Q: How does a nanobody grip a site where helices rich in glutamate and lysine offer only a few nonpolar side chains, next to a strand with backbone groups to satisfy? The target is the bacterial UPF0045 protein CPE1503.

Target sequence: MDTCNVSLQILPSVEDSRLYEVVDKVIEYIESTGVKFEVGPMETTMEGKIDDLLEIVKKSQEICIEEGAGRVISIVKIDYKKGGVTMDEKVGKYR

Starting nanobody: EVQLVESGGGVVQPGGSLRLSCAASGFTSDDYSDYWYRQAAGIERELIAAIFRSGFKYYVDSVKGRFTISRDNSENTMYLQMNSLRAEDTGLYYCARAEYSGDRRRRRVEFIWGQGTLVTVSS

Predicted complex (target, then binder):
Amino acid sequence: MDTCNVSLQILPSVEDSRLYEVVDKVIEYIESTGVKFEVGPMETTMEGKIDDLLEIVKKSQEICIEEGAGRVISIVKIDYKKGGVTMDEKVGKYR
Amino acid sequence: EVQLVESGGGVVQPGGSLRLSCAASGFTSDDYSDYWYRQAAGIERELIAAIFRSGFKYYVDSVKGRFTISRDNSENTMYLQMNSLRAEDTGLYYCARAEYSGDRRRRRVEFIWGQGTLVTVSS
């Protein structure tokens, strides 16, 4: 399985005062998976095998529901190429 | 040197309870998350519970409501309370720690692992 990039913008329906709290718990979960990731202002981008990354997306939504979200919208982008892609080859020069 | 040492594994009947401990030593960071992983025979090691640096606790579905992770920072010890044990909970249980330094936004987190403690659930 080739390495791909998956971005996740998770949008839980919670009280405004709790939005960042819930999103931060999702980010902590992503950290726990050991995948390479980058937290941006709009989304978190992950790097790894597609099946692993999609499982992370699924679990992220479940975390939001357990934290009290009445609804979760997830915006997902997938960058896949035969032979693989990395975040560093895209943005490493700007760091 | 950094080290994690698990203890508390053993043989227990279905429906029983065990409490696992994970003693940490040699770590210098205050910013860390702690985890329990489980490995059954022939299966890859899987995350079962975490207590994150924020105090947020995560459990996989198969152990929710039965297992409780906790941490005593003054003793540098993490615990896993396992109740209502089932045969499928049999396996080698590992604790792990991830320390955070530098820019948390861009990295792969590196884990330090214990050597594991065996839990056997059988009649």

A: It has to balance packing, charge and hydrogen bonding. Every structure here, like the effect of every mutation, is computed rather than measured. Each trial is compared with the template, the best design so far, and numbering runs sequentially along each chain, not by an antibody scheme.

Q: What do F56Q and Y58V, both in CDR2, do to binding?

A: They greatly impair predicted binding. In the template, binder Phe56 rests against target Lys25 and Ile63, and binder Tyr58 against target Tyr29 and Ile63. The variant has no reliable pose. Removing both rings probably uncovers this nonpolar patch, though their effects cannot be separated.

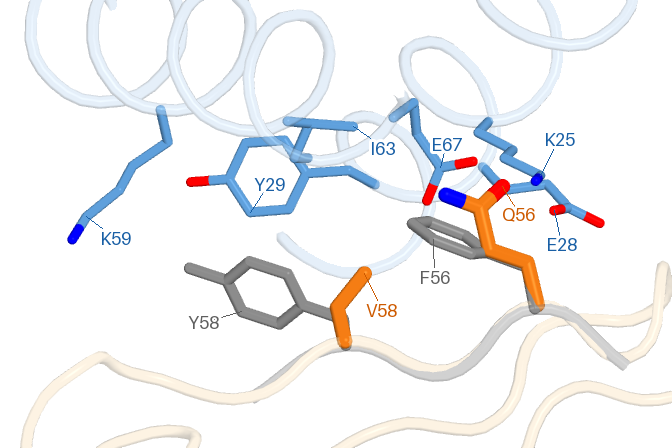
F56Q and Y58V are laid onto the template's pose near target Lys25, Tyr29 and Ile63, with old side chains gray, new ones orange and target residues blue. These views use one predicted model apiece and draw its polar contacts as dashes; some don't hold up in repeat predictions, and the text doesn't count them.

Q: How does predicted affinity change with R53H and S54H in CDR2?

A: Predicted affinity falls. Binder Arg53 forms a salt bridge with target Glu31, while binder Ser54 hydrogen-bonds to target Glu28 through backbone and side chain. The variant's placement is uncertain, but mostly neutral histidine plausibly replaces neither a positive charge nor a small hydroxyl well.

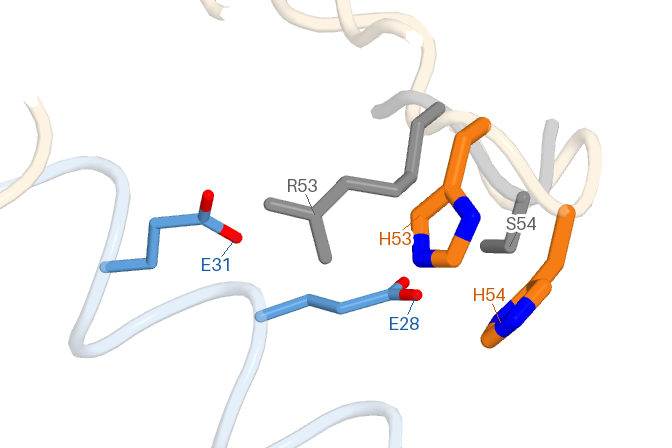
R53H and S54H are shown with target Glu28 and Glu31.

Q: With Y58F in CDR2 and R106W in CDR3, is the binder stronger or weaker?

A: Weaker, by prediction. Binder Tyr58, beside target Tyr29 and Ile63, loses its hydroxyl, and binder Arg106, against target Glu38 and Arg95, becomes a bulky aromatic. Without a dependable pose, either mutation could be responsible.

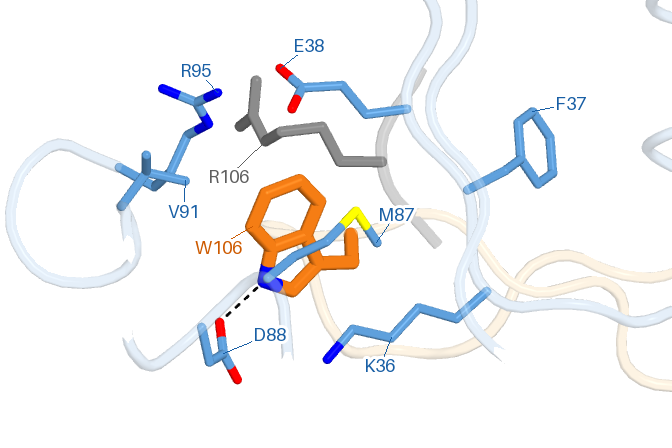
R106W is shown with target residues including Lys36, Phe37, Glu38 and Arg95.

Q: Explain what R108Y in CDR3 does to binding.

A: It leaves predicted binding about unchanged. Binder Arg108 lies against target Lys36, whereas the tyrosine finds no lasting partner, and binder Arg106 also slips off target Glu38. Those contacts seem to contribute little here.

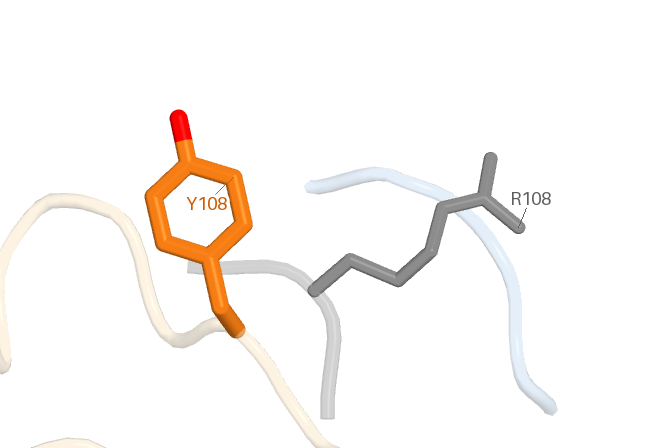
R108Y is shown with the old binder laid onto the new pose and no target residue close enough to draw.

Q: Describe the change in affinity from R104L and R107K in CDR3.

A: Predicted affinity holds steady. Both positions only graze target Phe37 before and after, with the lysine also brushing target Val35. Binder Tyr100 loses its contact with target Glu31. The charge at binder position 104 appears dispensable.

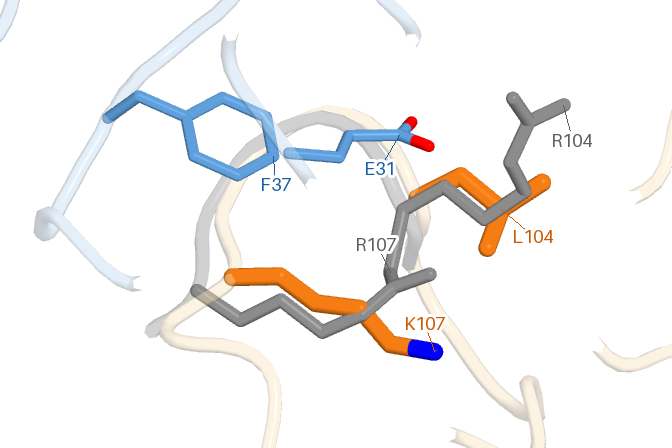
R104L and R107K are shown with target Glu31 and Phe37.

Q: Would F52K in CDR2, together with R106W, make a stronger or weaker binder?

A: Far weaker, by prediction. Binder Phe52 covers target Glu28, Tyr29 and Ser32, a helical surface that a flexible, charged lysine probably fits poorly. However, no trustworthy pose emerges, and replacing binder Arg106 beside target Glu38 and Arg95 may share the blame.

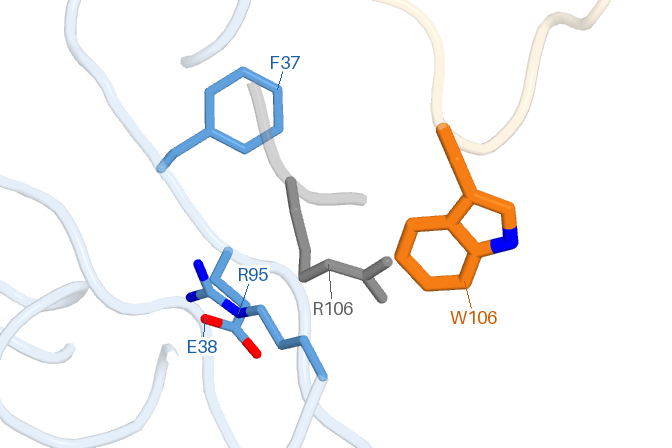
R106W is laid onto the template's pose near target Phe37, Glu38 and Arg95.

Q: What does R107I in CDR3 do to binding?

A: It impairs predicted binding. Binder Arg107 only skims target Phe37, and isoleucine holds no steady contact. Binder Arg106 now approaches the like-charged target Lys36, which may be unfavorable, but the contacts give no firm explanation.

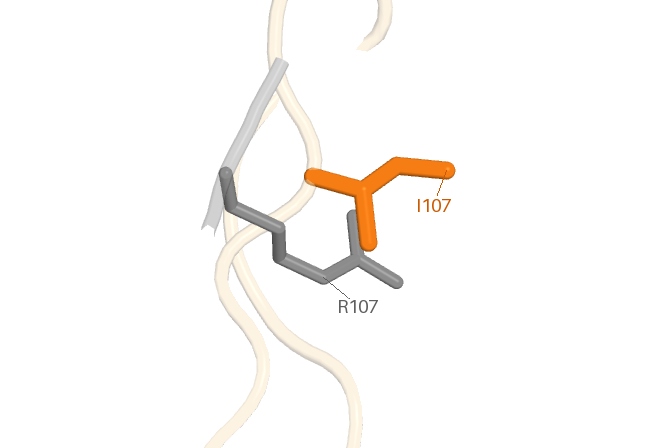
R107I is shown with the old binder laid onto the new pose and no target residue in drawing range.

Q: What happens to affinity with R105S in CDR3?

A: Predicted affinity stays about level. Binder Arg105 leans on target Val39 and shares a backbone hydrogen bond with it, while serine only brushes target Glu38 and Val39. The contacts do not explain why that loss costs so little.

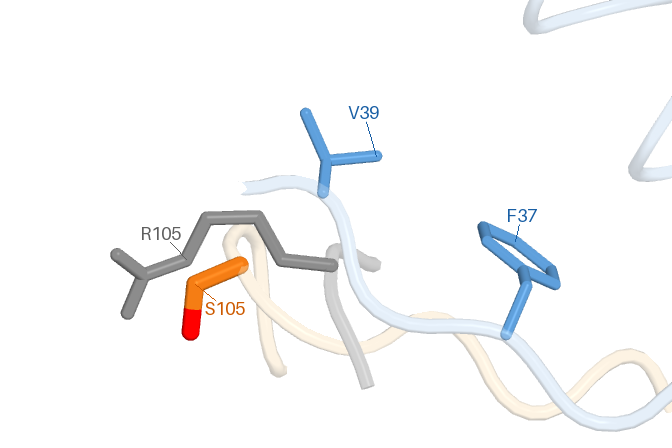
R105S is shown with target Phe37 and Val39.

Q: If F56W in CDR2 and R107G in CDR3 are made, is the result stronger or weaker?

A: Stronger, by prediction, and this becomes the template. Binder Trp56 keeps the contacts with target Lys25 and Ile63, and binder Gly107 gains a backbone hydrogen bond with target Phe37. The broader ring may cover more surface, or glycine may let the loop settle against the strand. Meanwhile, binder Tyr58 leaves target Tyr29, and binder Asp61 loses both its salt bridge to target Lys59 and its proximity to target Glu62.

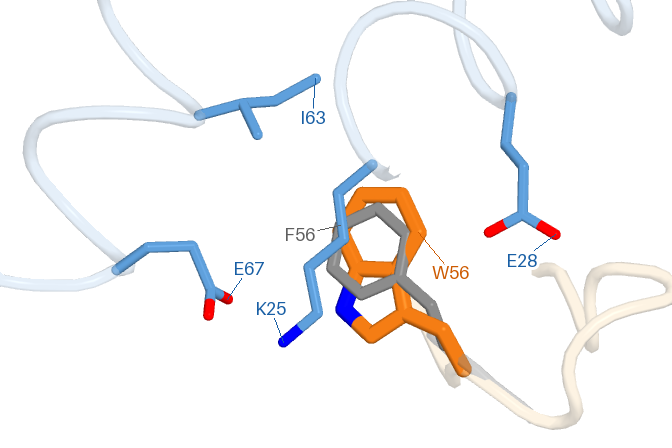
F56W is shown with target Lys25, Glu28, Ile63 and Glu67.

Q: Explain the effect of Y100F in CDR3.

A: It enhances predicted binding and is carried forward. Binder Tyr100 touches target Glu31 and Phe37, while phenylalanine keeps only Glu31. Elsewhere, binder framework Tyr37 gains a hydrogen bond to the backbone of target Ser32, and binder Tyr58 returns to target Tyr29, although binder Asp61 again nears target Glu62. Dropping the hydroxyl may let the whole face seat better.

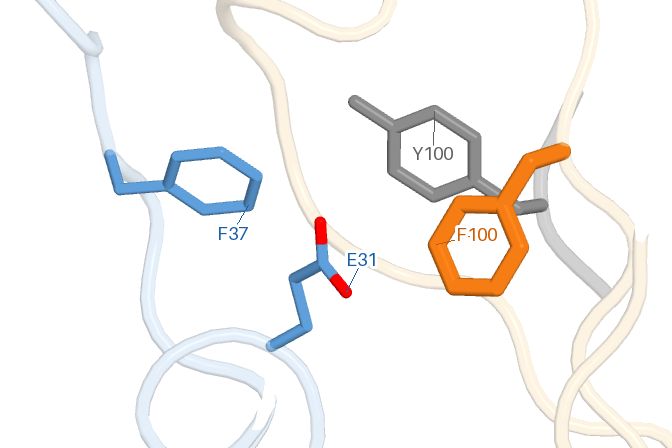
Y100F is shown with target Glu31 and Phe37.

Q: How does affinity respond to R106A in CDR3?

A: Predicted affinity holds steady, so the template stays. Alanine still touches target Glu38 but gives up both the packing and the like-charge encounter with target Arg95. Those changes may offset each other.

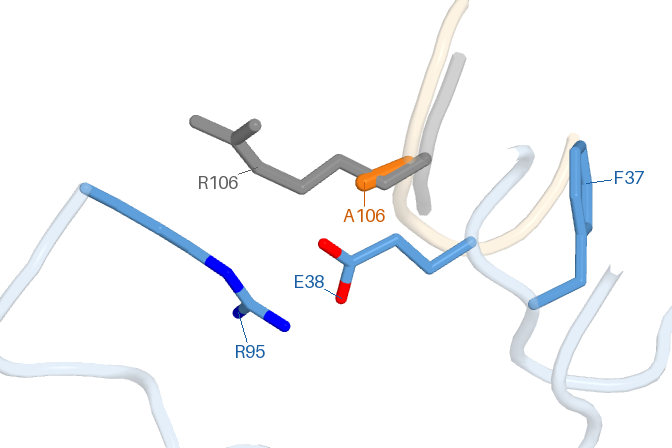
R106A is shown with target Phe37, Glu38 and Arg95.

Q: Do W56Y in CDR2 and R108W in CDR3 give a stronger or weaker binder?

A: A weaker one is predicted. Binder Trp56 spans target Lys25, Glu28 and Ile63 in this template, but tyrosine reaches only Lys25. Binder Trp108 stays against target Lys36 yet lacks the arginine's hydrogen bond to the backbone of target Gly34. Either loss could matter.

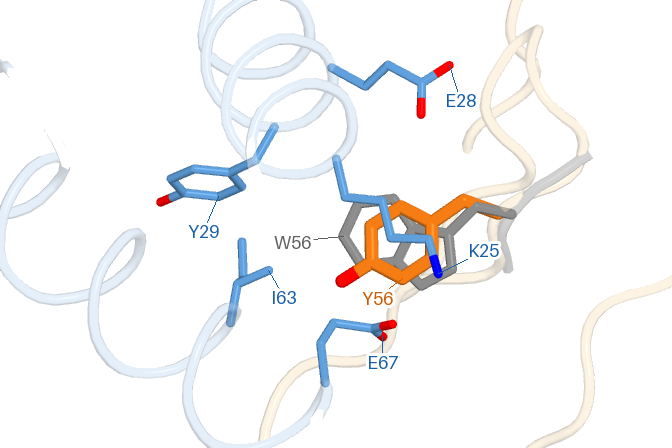
W56Y is shown with target residues including Lys25, Glu28 and Ile63.

Q: What does Y35H in CDR1 do to binding?

A: It impairs modelled binding. Binder Tyr35 sits against target Ser32, which histidine scarcely reaches. The smaller, more polar ring probably fills that space less well.

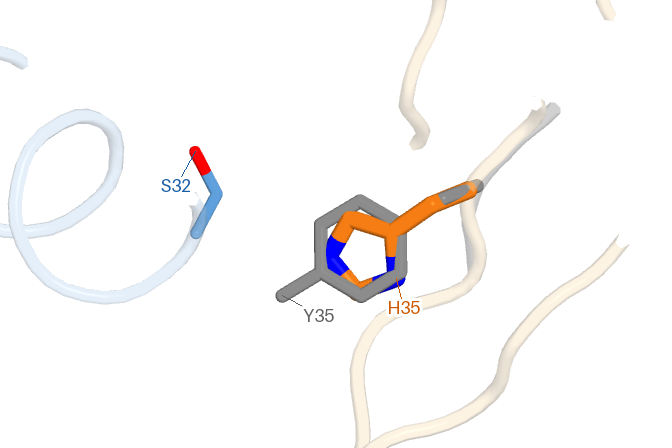
Y35H is shown with target Ser32.

Q: Describe the change in affinity from F52Y in CDR2 and G107Y in CDR3.

A: Predicted affinity is about the same, and neither mutation is kept. Binder Tyr52 retains target Glu28, Tyr29 and Ser32 and adds a hydrogen bond to that serine. Binder Tyr107 keeps the backbone bond to target Phe37 and also rests against it, so that bond does not require glycine. Binder Arg108 loses its bond to target Gly34, perhaps cancelling the gains.

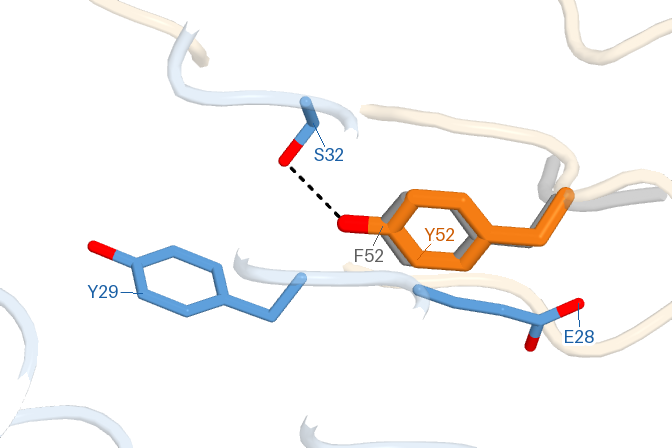
F52Y is shown with target Glu28, Tyr29 and Ser32.

Q: Would you call the binder stronger or weaker with Y35F in CDR1 and Y58A in CDR2?

A: Weaker, as predicted. Binder Phe35 still meets target Ser32, but binder Ala58 no longer reaches target Tyr29 and Ile63. The hydrogen bonds from binder Tyr37 and Arg108 to the target backbone also disappear. The missing ring is the likelier cause, though this trial does not isolate it.

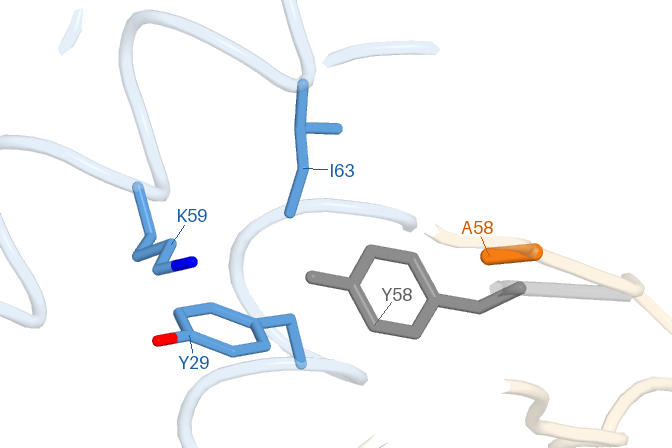
Y58A is shown with target Tyr29, Lys59 and Ile63.

Q: Explain what R106Y in CDR3 does to binding.

A: It leaves predicted binding essentially unchanged. Tyrosine lies against target Glu38 and Arg95 as arginine does, without the like charge. As with alanine, removing that charge brings no clear benefit, suggesting a tolerant position.

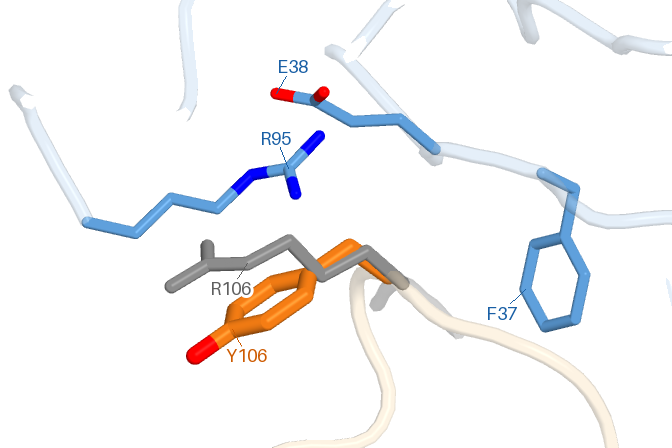
R106Y is shown with target Phe37, Glu38 and Arg95.

Q: How does affinity change with Y35S in CDR1 and R108L in CDR3?

A: Predicted affinity falls. Binder Ser35 loses target Ser32, binder Leu108 loses target Gly34 and Lys36, and binder Val109 leaves target Glu31. New contacts, from binder Leu47 to target Tyr29 and binder Phe111 to target Gly34, apparently do not compensate. This fits a need for a large ring at binder position 35, though both mutations may contribute.

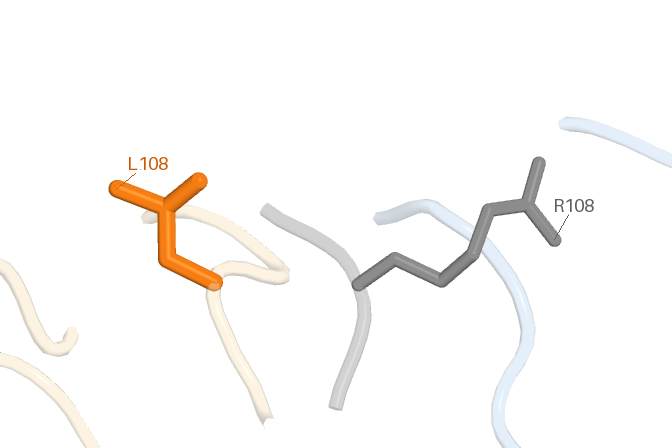
R108L is shown with the old binder laid onto the new pose and no target residue near enough to draw.

Q: With K57I in CDR2 and R105Y in CDR3, is the result stronger or weaker?

A: Stronger, by prediction, and it becomes the template. Binder position 57 has no lasting target contact before or after, and binder Tyr105 keeps the arginine's backbone hydrogen bond with target Val39. The contacts do not explain the gain, and neither mutation can take sole credit.

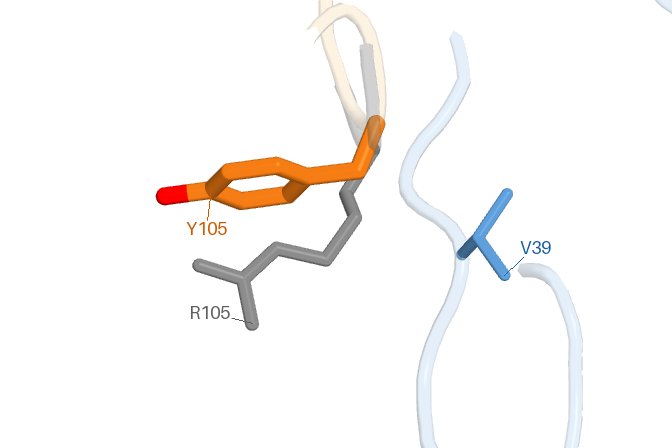
R105Y is shown with target Val39.

Q: Which design ranks best overall?

A: The one carrying F56W, K57I, Y100F, R105Y and R107G. Its predicted binding is far better than the start's, and its interface is confidently modelled.

Final sequence: EVQLVESGGGVVQPGGSLRLSCAASGFTSDDYSDYWYRQAAGIERELIAAIFRSGWIYYVDSVKGRFTISRDNSENTMYLQMNSLRAEDTGLYYCARAEFSGDRYRGRVEFIWGQGTLVTVSS

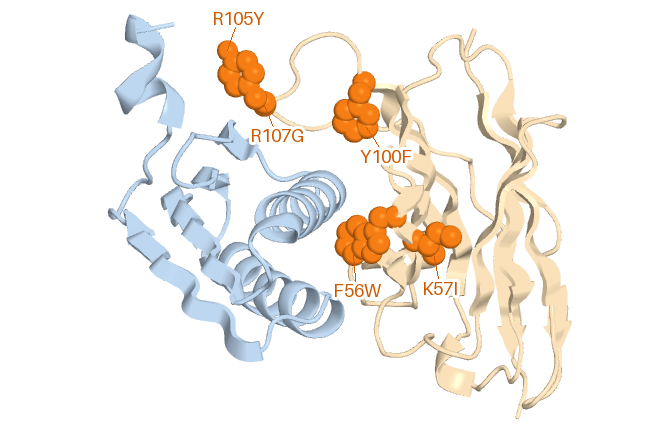
The whole final complex shows the target in pale blue, the binder in pale orange and the side chains that differ from the start as orange spheres.

Q: What does this target want from a binder?

A: The predictions favor aromatic rings against its helices: binder Tyr35 on target Ser32, phenylalanine or tyrosine at binder position 52 across target Glu28, Tyr29 and Ser32, and binder Trp56 and Tyr58 around target Ile63. At binder position 100, they prefer phenylalanine to tyrosine. They also favor keeping polar partners for the acids, with binder Arg53 facing target Glu31 and binder Ser54 facing target Glu28.

Along the strand, the favored design pairs the backbone of binder positions 105 and 107 with target Val39 and Phe37. Side chains there are freer to vary, and binder position 106 accepts alanine or tyrosine. The predictions argue against histidine at binder position 35 and isoleucine at 107. Less directly, since the evidence comes from paired mutations, they discourage tryptophan at binder position 106, histidines at 53 and 54, and removing the rings at 35, 52, 56 or 58.